# Nanobody design against a ribonuclease P protein component

The target is the ribonuclease P protein component from unclassified Elusimicrobiota, possibly one domain of it: MGLSRLNRLTKSDNFAKIKKSKRCRKFLSGGFVFYICPNGKSVSRMSVVCSSKLGDACKRNRLKRLVHEIFRLNHTRFLQNADIIVIPQKEVIPSVNYRYVEKYFLEAFQKAGVIRMEPQMNADGHR

The starting nanobody, numbered sequentially along its chain rather than by an antibody scheme: QVQLVESGGGSAQPGGSLRLSCAVSGSISEIFYLGWFRQAPGKQRELVARIFSYGGLTNYADSVKGRFTISRDNGWNTVYLQSNSLKPEDSAVYYCNVKAFTEDSPELPDYWGQGTQVTVSS

Folding the sequences together gives this model.
């Protein structure tokens, strides 16, 4: 299933204001620019901002599906709820698969302090 | 603020080699990649090679694969392009490039050097 409507940031949510919030963290992980901004709400929310320069609609939609799936599987682990804006860079597209997205999203969530590190070998398979 | 200084350009015979270097300085907080682009007269600037700061990843143009090698120092202050088996088609101005966050930039802009000429005899 896709991402719940309650867990989606939309254009009406004023991304510029979210990005400028006091506790917002910005960084780069695996070719994705992340803004991870504690939101003080009862749910975490996410948006993937894909430029048309990333490739055709098929490639953009596949990337969005992978990102949504990684968020869906992990957002209940968050120590505090956050608004998350993810901006994939076009250079990452040839490298994208489930394991790649999972690795660098979990790294970003840990760096932002919204999840704890768990043993990753069993969850990711082989290392 | 970000400064890129290329060196190592010049003339070569077909089949010869050149090593390009680029010194990168300034207030850079996170590097996405370092790379080399080139532009021949009458053509658009094209990617030659780049090395990403993550995953050990590199990209090469198909036209240089197996002949050119990109590398960098451990501190990400210098990027190199070892250009072997040079062909007349490799003649161009070569530009050093970094894509990075700076303290003053909220996005990932590209920064460019002034370029260094590589000329391979026909």
């Amino acid at each position: 299933m896709g991402l719940s409507r309650l867990n989606r940031l939309t254009k009406s949510d004023n991304f510029a204001k979210i990005k400028k919030s006091k506790r917002c963290r910005k960084f780069l992980s695996g070719g994705f620019v992340f803004y991870i901004c504690p939101n003080g709400k009862s749910v975490s929310r996410m948006s993937v901002v894909c430029s048309s320069k990333l490739g055709d609609a098929c490639k953009r939609n596949r990337l969005k599906r992978l990102v949504h799936e990684i968020f869906r599987l992990n957002h209940t682990r968050f120590l505090q709820n956050a608004d998350i804006i993810v901006i994939p860079q076009k250079e990452v597209i040839p490298s994208v698969n489930y394991r790649y997205v999972e690795k660098y999203f979990l790294e970003a969530f840990q760096k932002a302090g919204v999840i704890r590190m768990e043993p990753q070998m069993n969850a990711d398979g082989h290392r | 603020q970000v400064q890129l200084v290329e060196s190592g350009g010049g003339s070569a015979q077909p089949g010869g080699s050149l090593r390009l270097s680029c010194a990168v300085s300034g207030s850079i907080s996170e590097i996405f990649y370092l790379g080399w682009f080139r532009q021949a007269p009458g053509k658009q600037r094209e990617l030659v090679a780049r090395i990403f700061s993550y995953g050990g990843l590199t990209n090469y143009a198909d036209s240089v694969k197996g002949r050119f090698t990109i590398s960098r120092d451990n501190g990400w202050n210098t990027v190199y392009l070892q250009s072997n088996s040079l062909k007349p088609e490799d003649s161009a101005v070569y530009y050093c490039n970094v894509k990075a966050f700076t303290e003053d930039s909220p996005e990932l802009p590209d920064y460019w050097g002034q370029g260094t000429q590589v000329t391979v005899s026909s």

All structures and binding outcomes described here are computed predictions, and none comes from an assay.

## CDR2 and the target's helices

The first round applies R50K+G55S to CDR2 of the starting design, and the modelled interaction gets weaker. Binder Arg50 forms a salt bridge with Glu91, in a target helix, and lysine keeps that bridge. Gly55 only grazes target Tyr104, while serine makes no lasting contact. These small differences do not explain the decline, and neither change can be blamed alone.

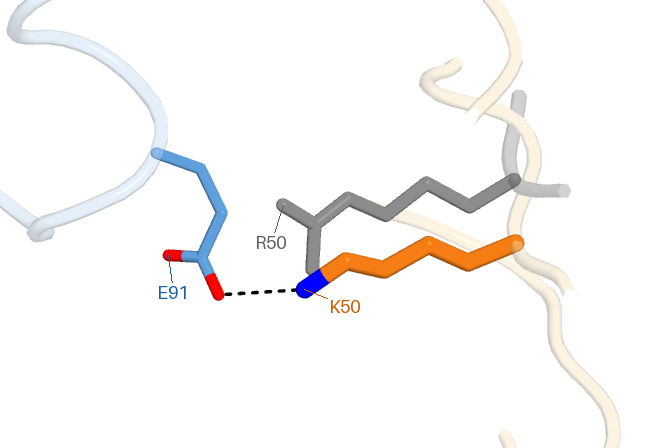
R50K beside target Glu91, with the old side chain in gray, the new one in orange and the target in blue. Dashes in these pictures mark polar contacts in a single prediction; the text counts only contacts that most of the models share.

L57S, also in CDR2, is predicted to be neutral. Leucine brushes the target's helical residues Ser95 and Tyr100, and the smaller, polar serine has no steady partner. The leucine's hydrophobic bulk apparently contributes little, and the starting design remains the current lead.

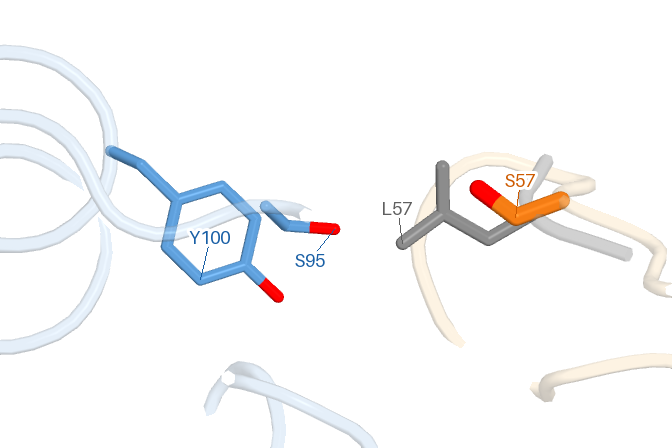
L57S near target Ser95 and Tyr100.

With F52L in the same loop, predicted affinity falls. Both phenylalanine and leucine lie against target Glu91, so no contact disappears outright. A flat ring may cover the glutamate's aliphatic stem better than a smaller, branched side chain does.

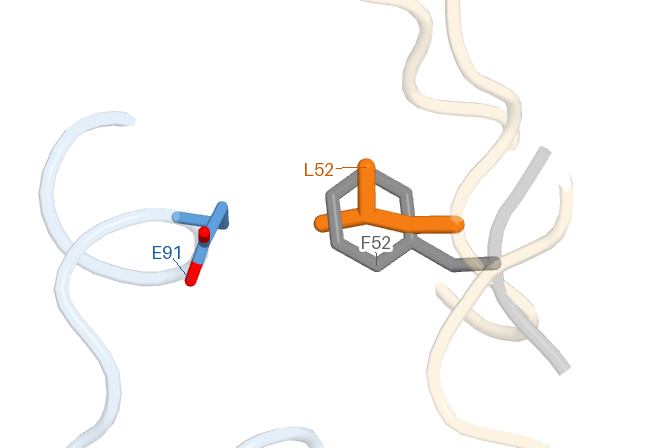
F52L against target Glu91.

## The aromatic and basic residues of the three loops

F52Y+F101G is predicted to be strongly deleterious. In the current lead, Phe52 rests on target Glu91, while Phe101 of CDR3 covers the target's strand residues Lys26, Phe27, Leu28 and Val33. The variant cannot be placed reliably on the target. Glycine removes all side-chain packing at the strands, a plausible cause, but the hydroxyl added at position 52 may also matter.

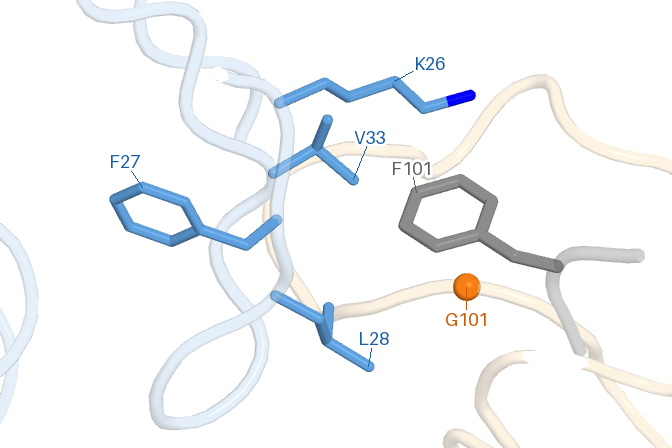
F101G with target Lys26, Phe27, Leu28 and Val33, the variant overlaid on the earlier design's pose.

The next round tests F32H+F52Y, and the predicted effect is strongly negative, again without a dependable binding mode. Phe32 of CDR1 normally spans target Leu28, Gly31, Gln89 and Glu91, linking a strand, two loops and a helix. Histidine is smaller and more polar and may fill that space poorly. Because F52Y appears in both this round and the previous one, it could instead be a shared cause.

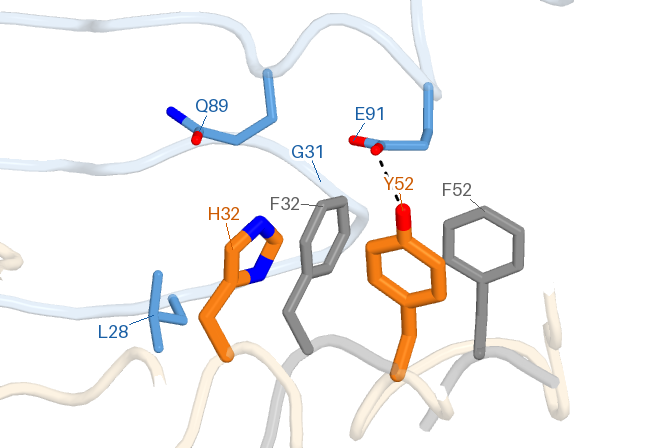
F32H+F52Y with target Leu28, Gly31, Gln89 and Glu91.

Under R50I+K99R, the modelled interaction gets much weaker. Isoleucine cannot form the salt bridge that Arg50 makes with target Glu91. In CDR3, Lys99 has only a marginal contact with target Gln89, and arginine keeps its charge while adding bulk. Removing a positive partner from the glutamate is a reasonable suspect, though the variant has no reliable pose in which to check this.

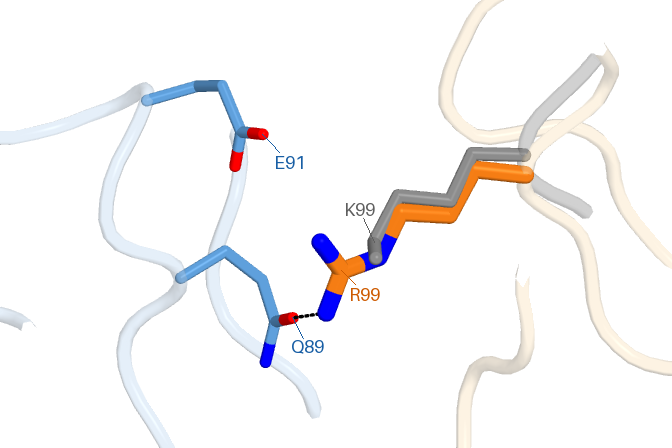
K99R near target Gln89 and Glu91.

## The margins of the interface and the strand patch

P106A, in CDR3, is predicted to be harmless but brings no gain, so it is not kept. The proline's backbone hydrogen-bonds to Tyr35 on a target strand, whereas alanine only skims that residue. Neither this bond nor the rigidity of the proline ring seems essential.

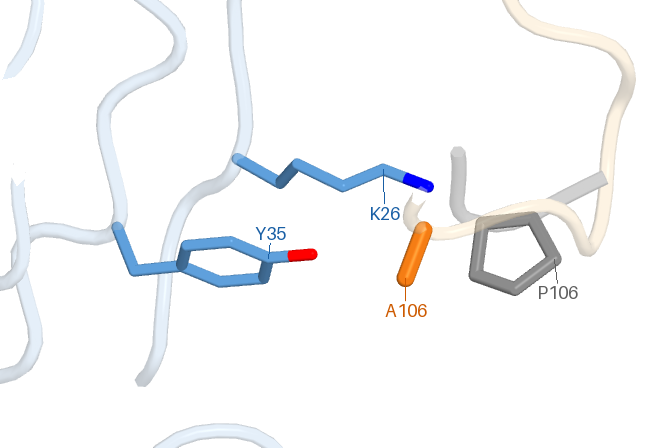
P106A near target Lys26 and Tyr35.

Back in CDR2, G55I is predicted to be harmful. Glycine sits in faint contact with target Tyr104, and with isoleucine the placement of the binder becomes uncertain. A bulky, beta-branched residue may crowd this edge or restrict the backbone shapes that glycine permits.

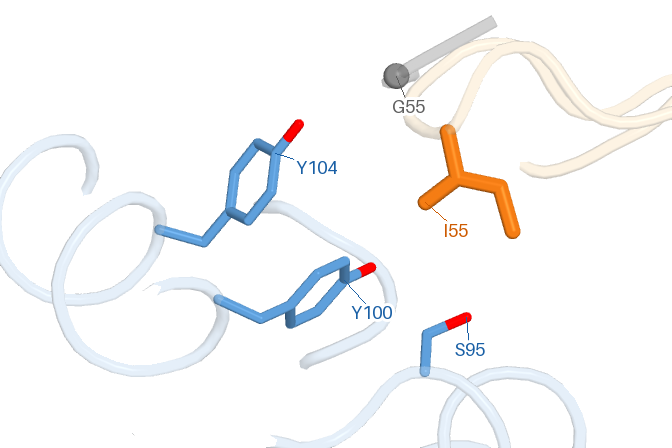
G55I near target Ser95, Tyr100 and Tyr104.

Predicted affinity rises with L57R+F101L, and this variant becomes the current lead. Where Leu57 hardly met target Ser95 and Tyr100, the longer arginine reaches the backbone of target Glu91 and donates a hydrogen bond. Leu101 keeps the packing on target Lys26 and Phe27 but gives up phenylalanine's contacts with Leu28 and Val33. Binder Thr102 also gains a backbone hydrogen bond to target Lys26, suggesting that the smaller neighbour lets CDR3 settle against the strand. The benefit cannot be divided between the two changes.

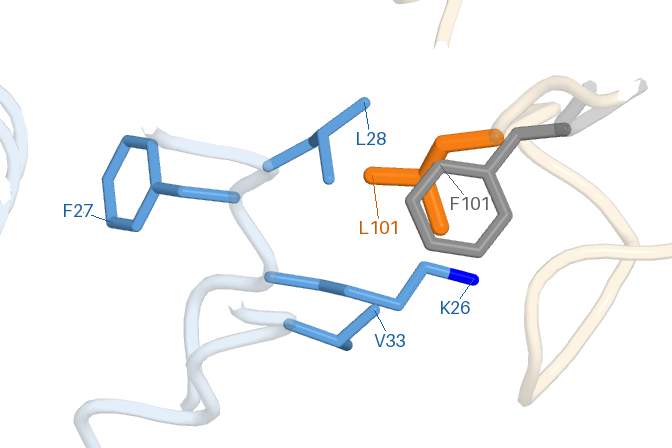
F101L with target Lys26, Phe27, Leu28 and Val33.

G55N, made on this new background, is predicted to be beneficial and is carried forward. Asparagine loses glycine's slight touch on target Tyr104 and finds no stable partner of its own. Elsewhere, binder Phe32 gains packing on target Val92, and Arg57 loses its hydrogen bond to the target, so that bond is evidently dispensable. The effect is probably indirect. Asparagine readily adopts turn conformations typical of glycine, which serine does less easily and isoleucine rarely, although those two were tested on a different background.

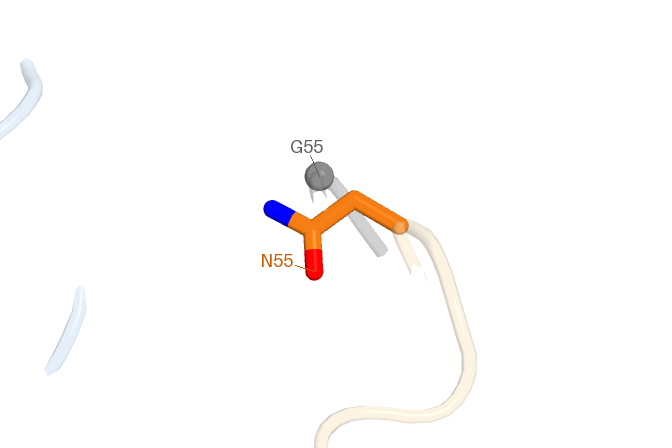
G55N, with no target residue close enough to be drawn.

## CDR1, CDR3 and the surface between strands and helices

For E30G+L108I, the predicted effect is negative. In the current lead, Glu30 of CDR1 packs on target Phe27 and Leu28, hydrogen-bonds to the Leu28 backbone and forms a salt bridge with target Lys111. Glycine retains only a trace of the Leu28 contact. In CDR3, Ile108 meets the same target residues as leucine did: Leu28, Val33 and Gln89. Binder Phe32 also leaves target Leu28, and Lys99 loses the salt bridge it has by now formed with target Glu91. The contacts point to the missing glutamate, though neither change is tested alone.

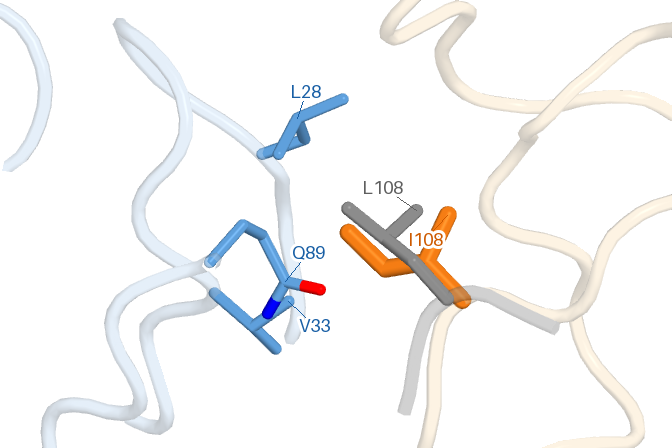
L108I with target Leu28, Val33 and Gln89.

Predicted affinity falls sharply with F32P+S105R, which yields no trustworthy pose. Proline removes the ring that lies across target Leu28, Gly31, Gln89, Glu91 and Val92, and it constrains the CDR1 backbone. Ser105 of CDR3 makes a backbone hydrogen bond to target Lys26, and arginine would bring a second positive charge close to that lysine. Either change could account for the result.

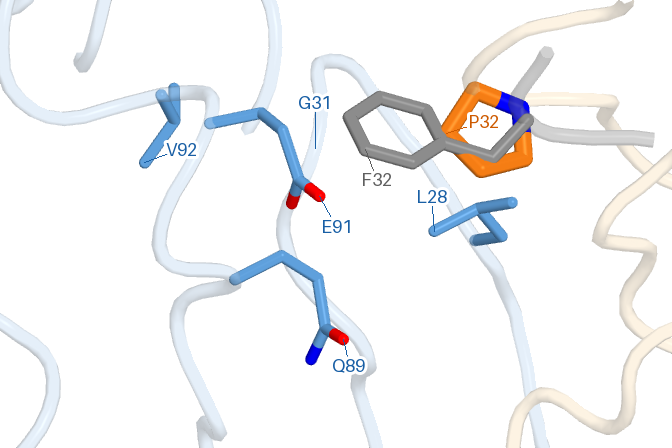
F32P with target Leu28, Gly31, Gln89, Glu91 and Val92.

The pair Y54F+L101Y is predicted to be deleterious. Tyr54 of CDR2 packs on target Gly30, Tyr100 and Tyr104 and hydrogen-bonds to Tyr100. Phenylalanine keeps the packing and adds target Val92, but loses the hydrogen bond. Tyr101 holds on to target Lys26 and loses Phe27.

The rest of the interface shifts too. Binder Arg50 gains packing on target Glu91, and Pro106 gains a backbone hydrogen bond to target Lys26. In CDR1, however, Glu30 loses both its hydrogen bond to target Leu28 and its salt bridge with Lys111, and Phe32 moves off Leu28. These losses appear to outweigh the gains, whichever change causes them.

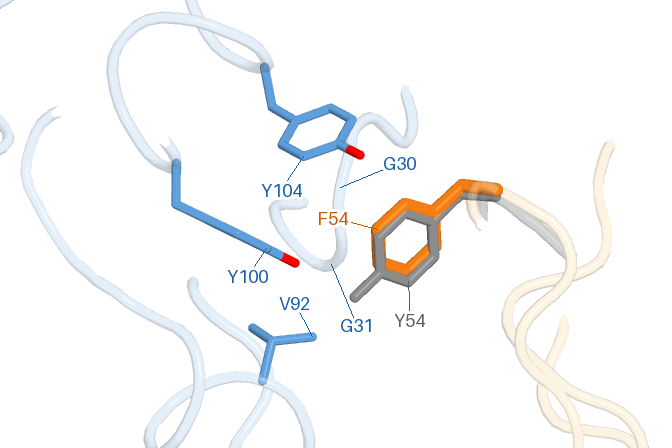
Y54F with target Gly30, Gly31, Val92, Tyr100 and Tyr104.

With K99T+L101F, both in CDR3, the modelled interaction gets far weaker and the pose is unresolved. Threonine is too short and lacks the charge to replace the salt bridge from Lys99 to target Glu91. Phenylalanine replaces the leucine that packs on target Lys26 and Phe27. Since the starting design accommodates Phe101, the lost lysine is the likelier cause, although the ring may fit the altered binder less well.

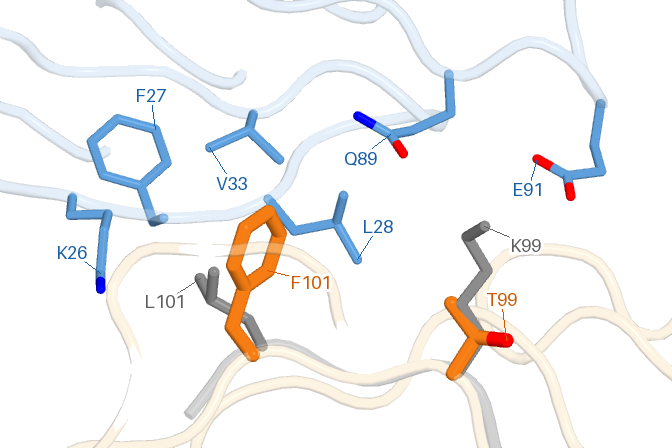
K99T+L101F with target Lys26, Phe27, Leu28, Val33, Gln89 and Glu91, the variant overlaid on the earlier design's pose.

D104A+P109E, again in CDR3, is predicted to be helpful and is kept. Position 104 only grazes target Lys26 as either aspartate or alanine, and position 109 has no steady contact as either proline or glutamate. The one new interaction is a hydrogen bond from binder Lys99 to target Gln89. Moving a negative charge and removing a proline may adjust the loop, but direct contacts at the changed positions do not explain the gain.

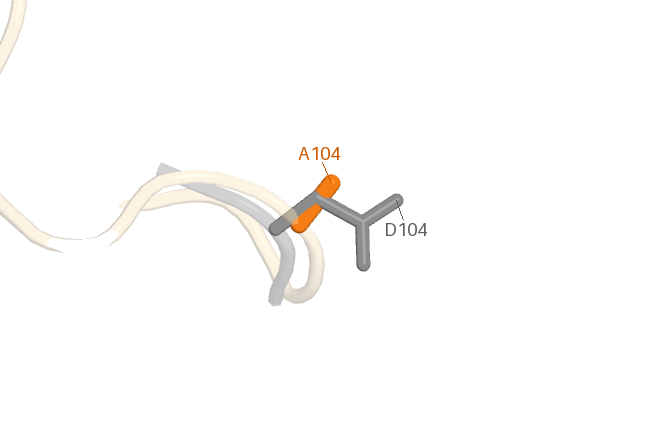
D104A, with no target residue close enough to be drawn.

## What the target wants from a binder

The best design carries G55N+L57R+F101L+D104A+P109E. Its predicted affinity is far higher than that of the starting nanobody, and its interface is modelled with confidence.

Its sequence is: QVQLVESGGGSAQPGGSLRLSCAVSGSISEIFYLGWFRQAPGKQRELVARIFSYNGRTNYADSVKGRFTISRDNGWNTVYLQSNSLKPEDSAVYYCNVKALTEASPELEDYWGQGTQVTVSS

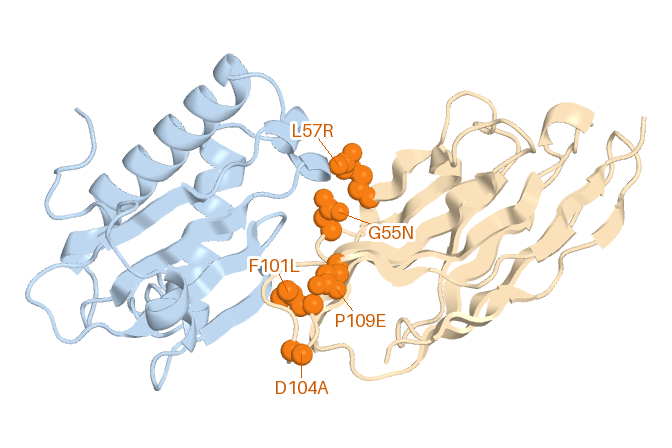
The final complex, with the target in pale blue, the binder in pale orange and side chains that differ from the start as orange spheres.

The predictions favor a binder that surrounds target Glu91 with aromatic and basic side chains. In the best design, Phe32, Tyr33, Arg50 and Phe52 pack on it, Tyr33 adds a hydrogen bond, and Lys99 supplies the salt bridge while also bonding to target Gln89. Binder Tyr54 offers a ring and a hydroxyl to the helical surface around target Tyr100.

At the target's strands, the predictions favor hydrophobic packing from binder Leu101 and Leu108, together with backbone hydrogen bonds from Thr102, Glu103 and Ser105 to target Lys26. An acidic side chain at binder position 30 suits target Lys111 and sits against Phe27 and Leu28.

Binder positions 57 and 106 tolerate smaller residues, and positions 104 and 109 accept change together. At position 55, asparagine is favored and isoleucine is not. Leucine at position 52 is best avoided. So, on the weaker evidence of paired changes, are tyrosine at 52, glycine at 30 or 101, and the loss of Phe32, Arg50, Lys99 or the Tyr54 hydroxyl.